The starting design is a 71-residue minibinder modelled against a DUF190 domain-containing protein.

Target sequence: MNPQNLQRGVHLTFYCHSRARHDGVLLSEWLLEQAKQRGIGGGSVFRAIAGFGRHGVLHEEQFFELADDLPVKIEFLLRDEQAATLLQLVRDAGVDATYARWPADFEMLGKQ

Starting binder sequence: SEAIENPPLAIAADATLDDITETAKEVADELDAAGIPVEEGQIYQDPNDPDVFEVVFESEGADVKQTLKRQ

Co-folded model of the target and the binder:
């Protein structure tokens, strides 16, 4: 018996452009809603605080700052099966997103 | 796609966002010199530690992640 609320799982982060869309809505909003429909709550959206681009790799001295098209990341704390489900949803949707995943142990405080 | 993660780098305790951005650009130049040409970089602040920043670099074959930590 596991008497504590500790859960073993995955910290899953998606990265996408802030204006990316799927099914007529922002991709970040779509992803949060799809997760919620499958009982995956608590996703968080963070916008990059700064960004830069480069005018071709041959012109290294020319960086430009990105102001209004900064990407977002969407983070979840998930069990492995939930992470697999969410990744499959994103793959099936055919959207252009990058992800990173990390092992995580987490606990729901205040709901004991 | 997966991201490649570099080891964390220490930066000055009083680093400003401008300092952090310049450090990220220097890392992009180093990656380019090492054969990983960087097209874009984005900087996120760790929501749980204001002294930790995550830089994500976009490259043709993979994304690279670099953590910067103010000392």

The binder's strand 3 runs alongside the target, forming backbone hydrogen bonds with target Ile49, Ala50, Phe52 and Arg54. Helix 1 lies over target Phe52 and Phe63, while strands 4 and 5 reach target Tyr15, Lys73 and Trp102. All structures and outcomes described here are computed predictions, and none has been tested experimentally. Each step edits the parent, meaning the best design so far, and only an improvement is carried forward.

Step 1 makes E58L in strand 4, where binder Glu58 has no stable contact with the target. The edit is predicted to strengthen binding greatly and is kept. Leu58 rests against target Tyr15, whose ring probably suits a hydrocarbon neighbour better than a carboxylate.

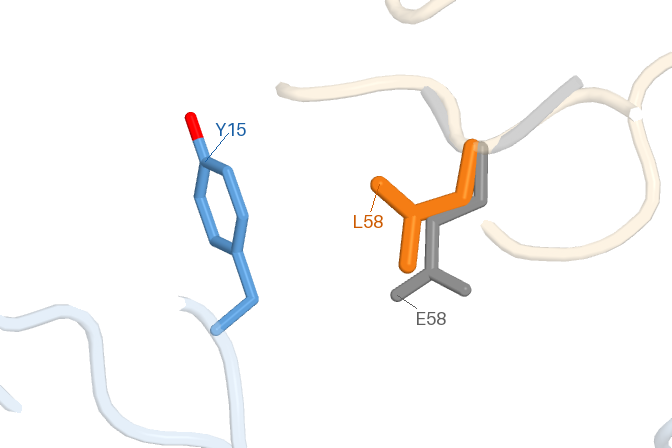
E58L beside target Tyr15, with the old side chain overlaid in gray, the new one in orange and the target in blue. Here and below, any dashes link polar atoms that lie close in one sampled model; the discussion ignores those that don't recur across predictions.

Step 2, S1W, replaces the binder's N-terminal serine, which hydrogen-bonds to the backbone of target Tyr99. Predicted binding weakens. The tryptophan only grazes Tyr99, so it seems to give up a polar contact for little packing.

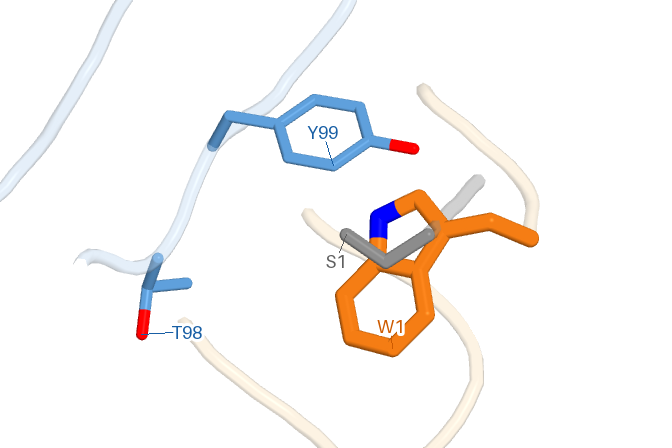
S1W beside target Thr98 and Tyr99.

In step 3, G41L adds a side chain to Gly41 of strand 3, whose backbone pairs with that of target Phe52. This is predicted to strengthen binding, and the parent becomes E58L+G41L. Leu41 keeps the hydrogen bond and packs against target Phe52 and Phe63, probably filling space that glycine leaves empty. Helix 1 contacts also rearrange, and binder Glu40 gains a hydrogen bond to target His17.

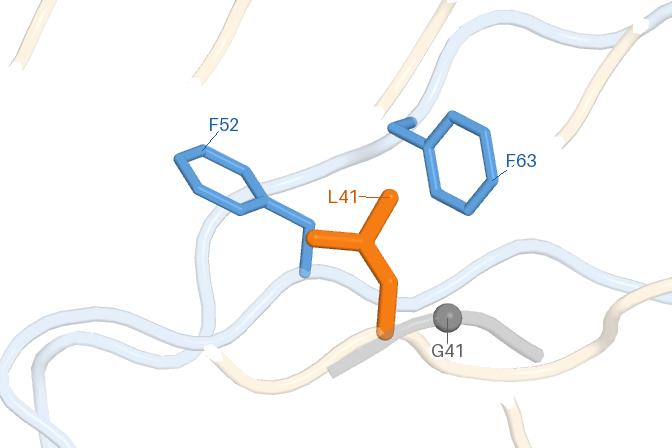
G41L with target Phe52 and Phe63.

Step 4 tries V56I in strand 4, where the valine touches target Tyr15. Predicted binding is essentially unchanged, and valine stays. Isoleucine meets the same ring, and its extra carbon finds no new partner.

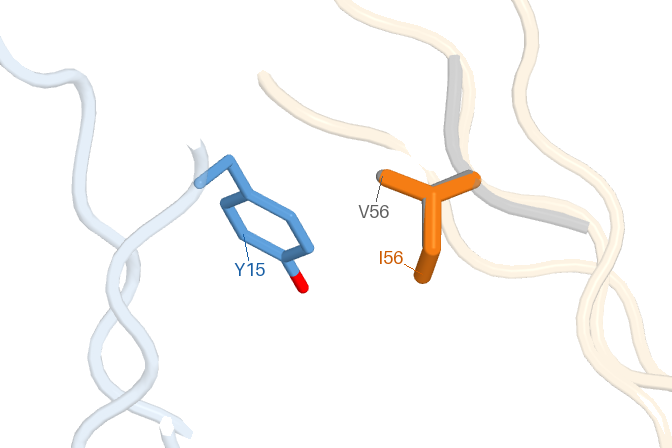
V56I next to target Tyr15.

Step 5, A28W, enlarges a helix 1 alanine that sits against target Phe63. The edit is predicted to weaken binding. Trp28 reaches target Gly53 and Arg54 as well as Phe63, but binder Asp29 loses its salt bridge to Arg54 and binder Leu41 loses contact with Phe63. The indole appears to crowd out useful neighbours.

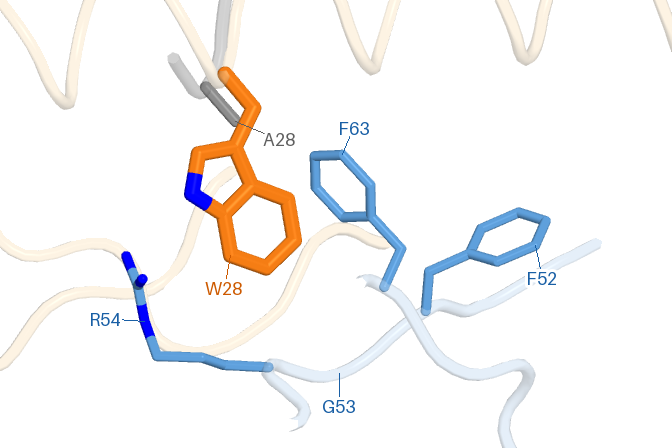
A28W among target Phe52, Gly53, Arg54 and Phe63.

Step 6 makes I43A in strand 3, where the isoleucine both packs against target Ile49 and Ala50 and pairs with their backbones. Binding is predicted to weaken. Alanine retains the hydrogen bonds and the Ile49 contact but no longer packs against Ala50, suggesting that side-chain bulk matters in addition to strand pairing.

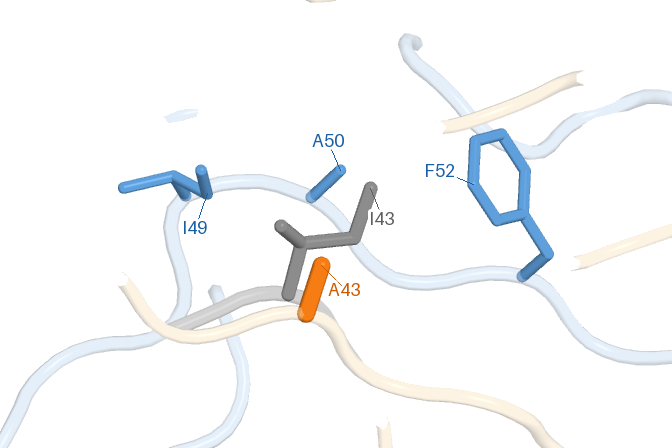
I43A with target Ile49, Ala50 and Phe52.

In step 7, E39D shortens a strand 3 glutamate that shares a backbone hydrogen bond with target Arg54. The prediction is about level with the parent, so the edit is not kept. Aspartate makes the same bond, as is reasonable for a contact that uses only main-chain atoms.

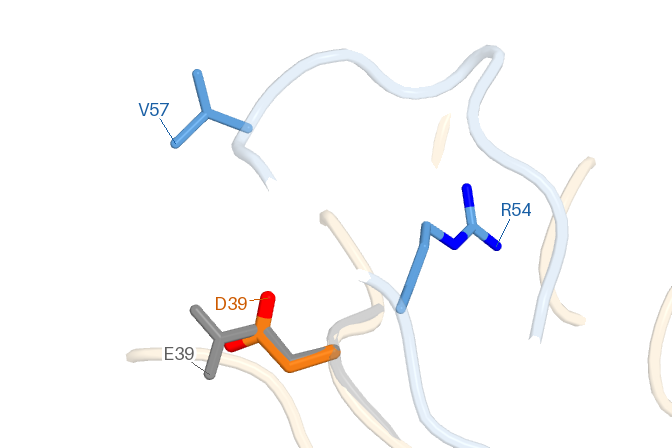
E39D near target Arg54 and Val57.

Step 8, Y44D, replaces the strand 3 tyrosine that lies among target Phe46, Arg47, Ala48, Val72 and Lys73. It is predicted to weaken binding severely. The binder can no longer be placed reliably, so no new contacts can be described. A small, charged side chain presumably cannot cover the surface that the ring occupies.

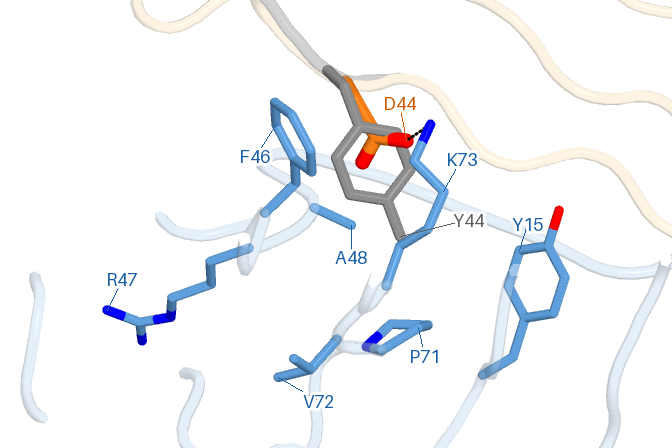
Y44D with target residues including Phe46, Arg47, Ala48, Val72 and Lys73.

Step 9 applies L41V to the strand 3 leucine that touches target Phe52 and Phe63. Predicted binding weakens. Valine keeps the backbone bond and packing at Phe52 but misses Phe63. Glycine also lacks that contact, which suggests that leucine's advantage is its reach to both rings.

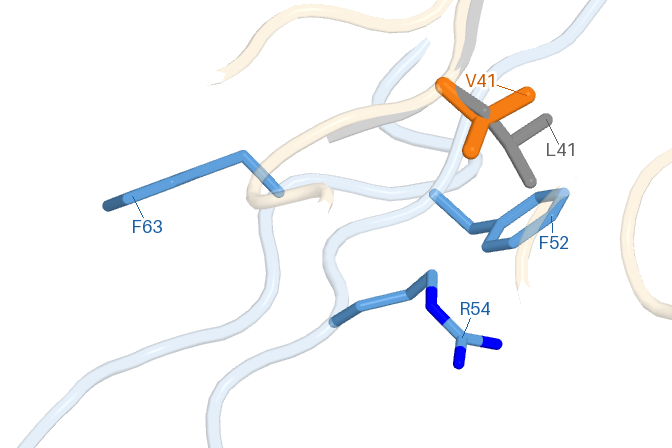
L41V with target Phe52, Arg54 and Phe63.

In step 10, D32E lengthens a helix 1 aspartate that forms a salt bridge with target Arg54. The change is predicted to weaken binding. Glutamate keeps the bridge and also lies against the arginine, so the contacts do not explain the loss.

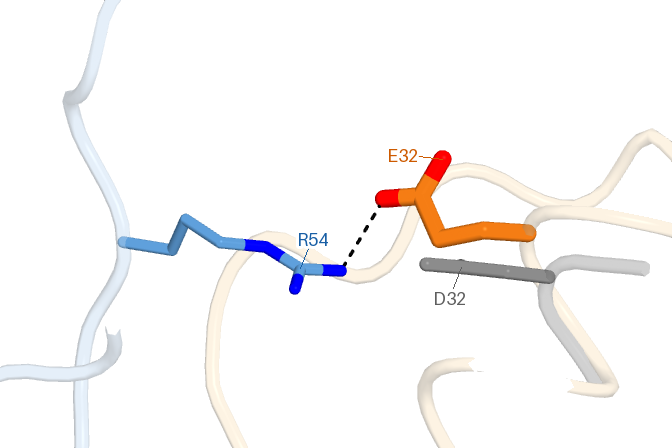
D32E facing target Arg54.

Step 11 makes A3V in strand 1, where the alanine contacts target Trp102. Weaker binding is predicted. Val3 instead touches target Ala100 and pairs with the backbone of target Tyr99, and the binder's N-terminus gains further backbone bonds. Meanwhile binder Leu58 parts from target Tyr15, and binder Tyr44 from target Phe46, so the rearrangement may cost more than it adds.

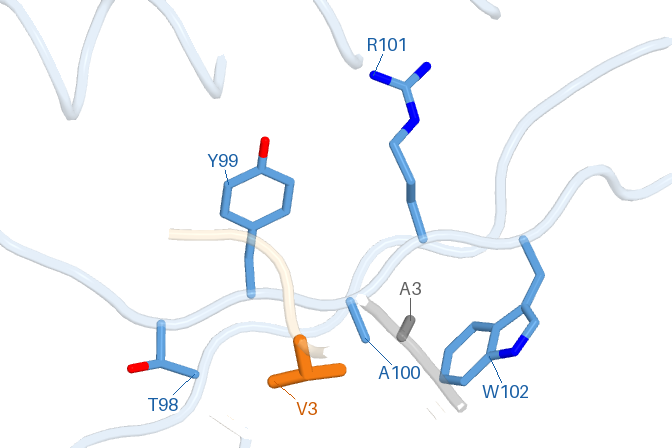
A3V along target Thr98 to Trp102.

Step 12, A28L, returns to the helix 1 alanine beside target Phe63. It is predicted to weaken binding. Leucine still touches Phe63, but binder Lys25 loses its contacts with target Phe52 and Phe63, and the salt bridge from binder Asp29 to target Arg54 disappears again. Both larger residues tried here seem to disturb the seating of the helix.

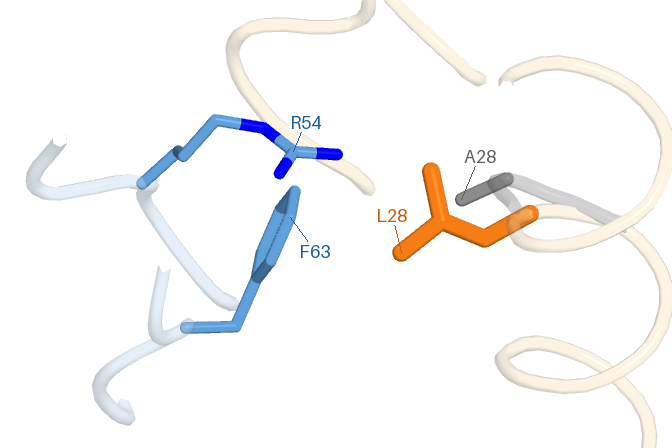
A28L with target Arg54 and Phe63.

Step 13 introduces E5L in strand 1, where the glutamate just brushes target Trp102. Predicted binding hardly moves, and the parent stands. Leucine does pack against the indole, but this contact brings no evident benefit.

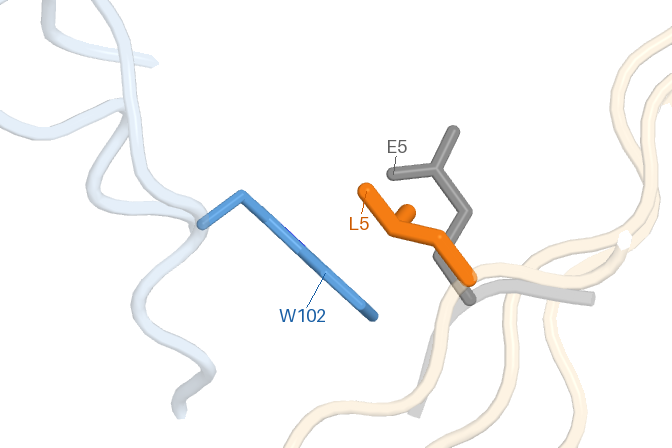
E5L beside target Trp102.

In step 14, I43T puts a smaller, polar residue in place of the strand 3 isoleucine covering target Ile49 and Ala50. The edit is predicted to weaken binding. Like alanine, threonine preserves the backbone bonds but loses packing against Ala50, and in both variants binder Lys25 and Ala28 lose contact with target Phe63. The full hydrophobic side chain may therefore help to position the helix as well.

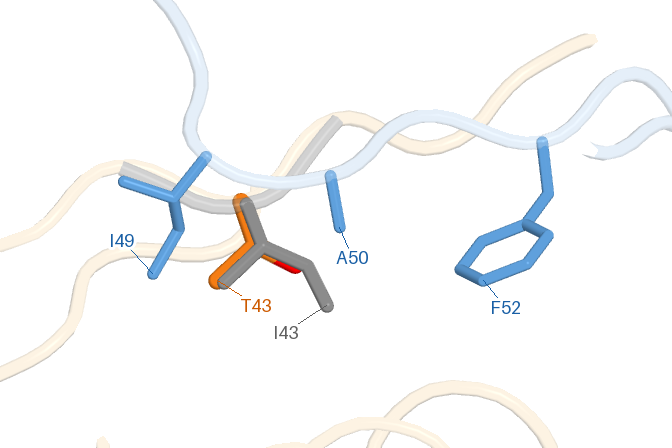
I43T with target Ile49, Ala50 and Phe52.

Step 15, Y44W, exchanges one aromatic residue for another at the strand 3 site that contacts target Phe46, Arg47, Ala48, Val72 and Lys73. Predicted binding weakens sharply, and no dependable bound arrangement emerges. Taken with the aspartate variant, this suggests that the site needs tyrosine's particular size and shape, and perhaps its hydroxyl.

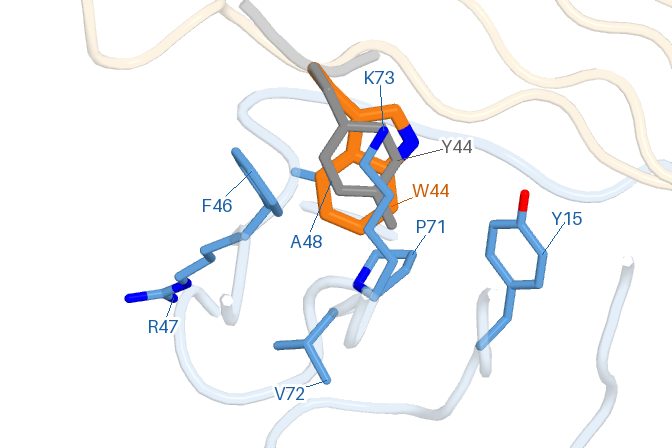
Y44W with target residues including Phe46, Arg47, Ala48, Val72 and Lys73.

Step 16 tries L58I at the strand 4 leucine resting on target Tyr15. No appreciable change in binding is predicted, so leucine remains. Isoleucine touches the same ring, implying that hydrophobic character matters more here than branching.

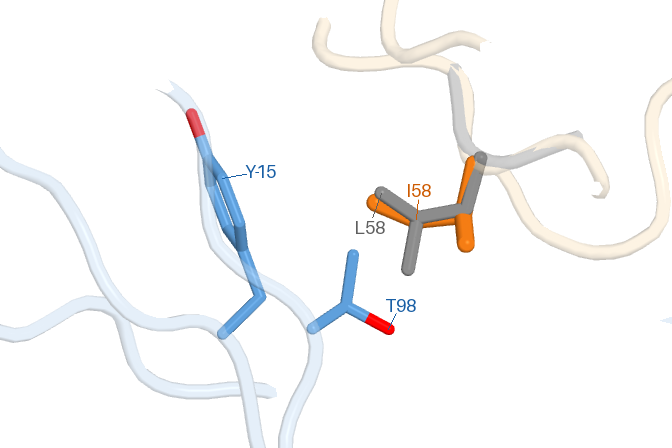
L58I near target Tyr15 and Thr98.

In step 17, E54R reverses the charge of a strand 4 glutamate that forms a salt bridge with target Lys73 but also lies near the acidic target Glu75. The edit is predicted to weaken binding greatly. Arginine finds no lasting partner on the target, not even Glu75. The likely cause is loss of the bridge, perhaps compounded by repulsion from Lys73.

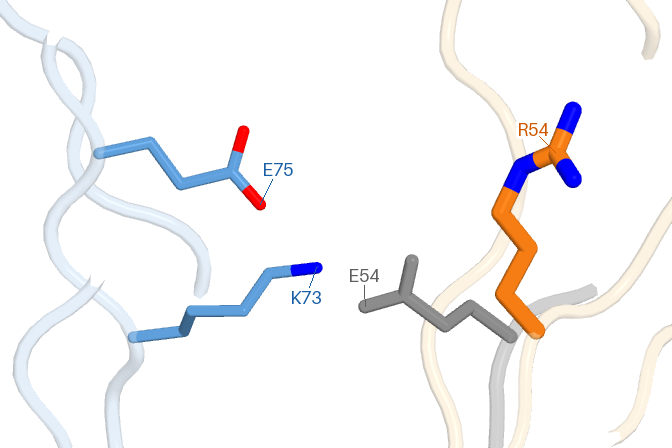
E54R with target Lys73 and Glu75.

Step 18 makes Q45P in strand 3, where the glutamine leans on target Ile49. Predicted binding stays about the same, and the edit is set aside. Proline maintains the contact, so the glutamine's amide appears to contribute little.

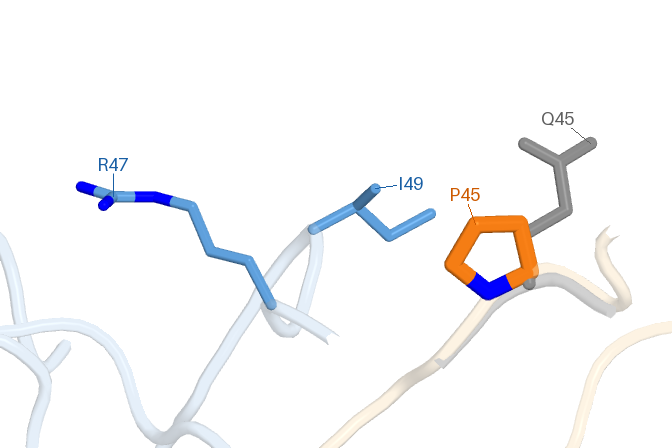
Q45P near target Arg47 and Ile49.

Step 19, D63V, replaces a strand 5 aspartate in only marginal contact with target Tyr15, Thr98, Tyr99, Ala100 and Trp102. It is predicted to strengthen binding and is kept. Binder Val63 settles against Tyr15, Ala100 and Trp102, a largely nonpolar patch that probably accepts valine more readily than a charged group that must shed water.

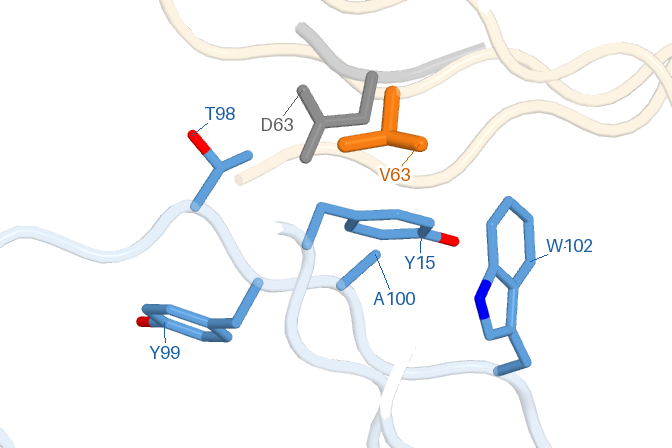
D63V among target Tyr15, Thr98, Tyr99, Ala100 and Trp102.

The best design of the series is E58L+G41L+D63V. Its interface is modelled with confidence, and it is predicted to bind far more strongly than the starting design.

Final binder sequence: SEAIENPPLAIAADATLDDITETAKEVADELDAAGIPVEELQIYQDPNDPDVFEVVFLSEGAVVKQTLKRQ

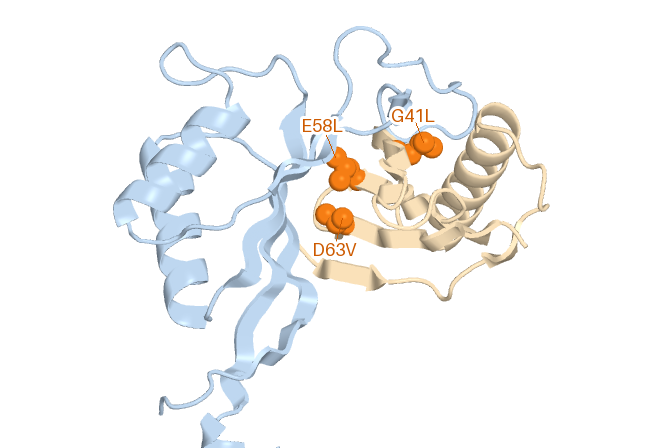
The final complex, with the target in pale blue, the binder in pale orange and the side chains changed by E58L+G41L+D63V as orange spheres.

For this target, the predictions favor a binder strand that pairs with the backbone between target Ile49 and Arg54 and carries closely fitted side chains. These are leucine at binder position 41 to span target Phe52 and Phe63, isoleucine at 43 to cover target Ile49 and Ala50, and especially tyrosine at 44. They also favor aliphatic residues over acids at binder positions 58 and 63, on the patch formed by target Tyr15, Ala100 and Trp102. Acids are favored where they meet a positive partner, with binder Glu54 opposite target Lys73 and binder Asp29 and Asp32 opposite target Arg54. Binder positions 5, 39, 45 and 56 tolerate the edits tried, without gain.

The predictions argue against shrinking binder residues 41 or 43, replacing Tyr44, reversing the charge at 54, lengthening Asp32, or adding bulk at 1, 3 or 28. A larger side chain tends to lower predicted binding when its new contacts displace those the binder already makes.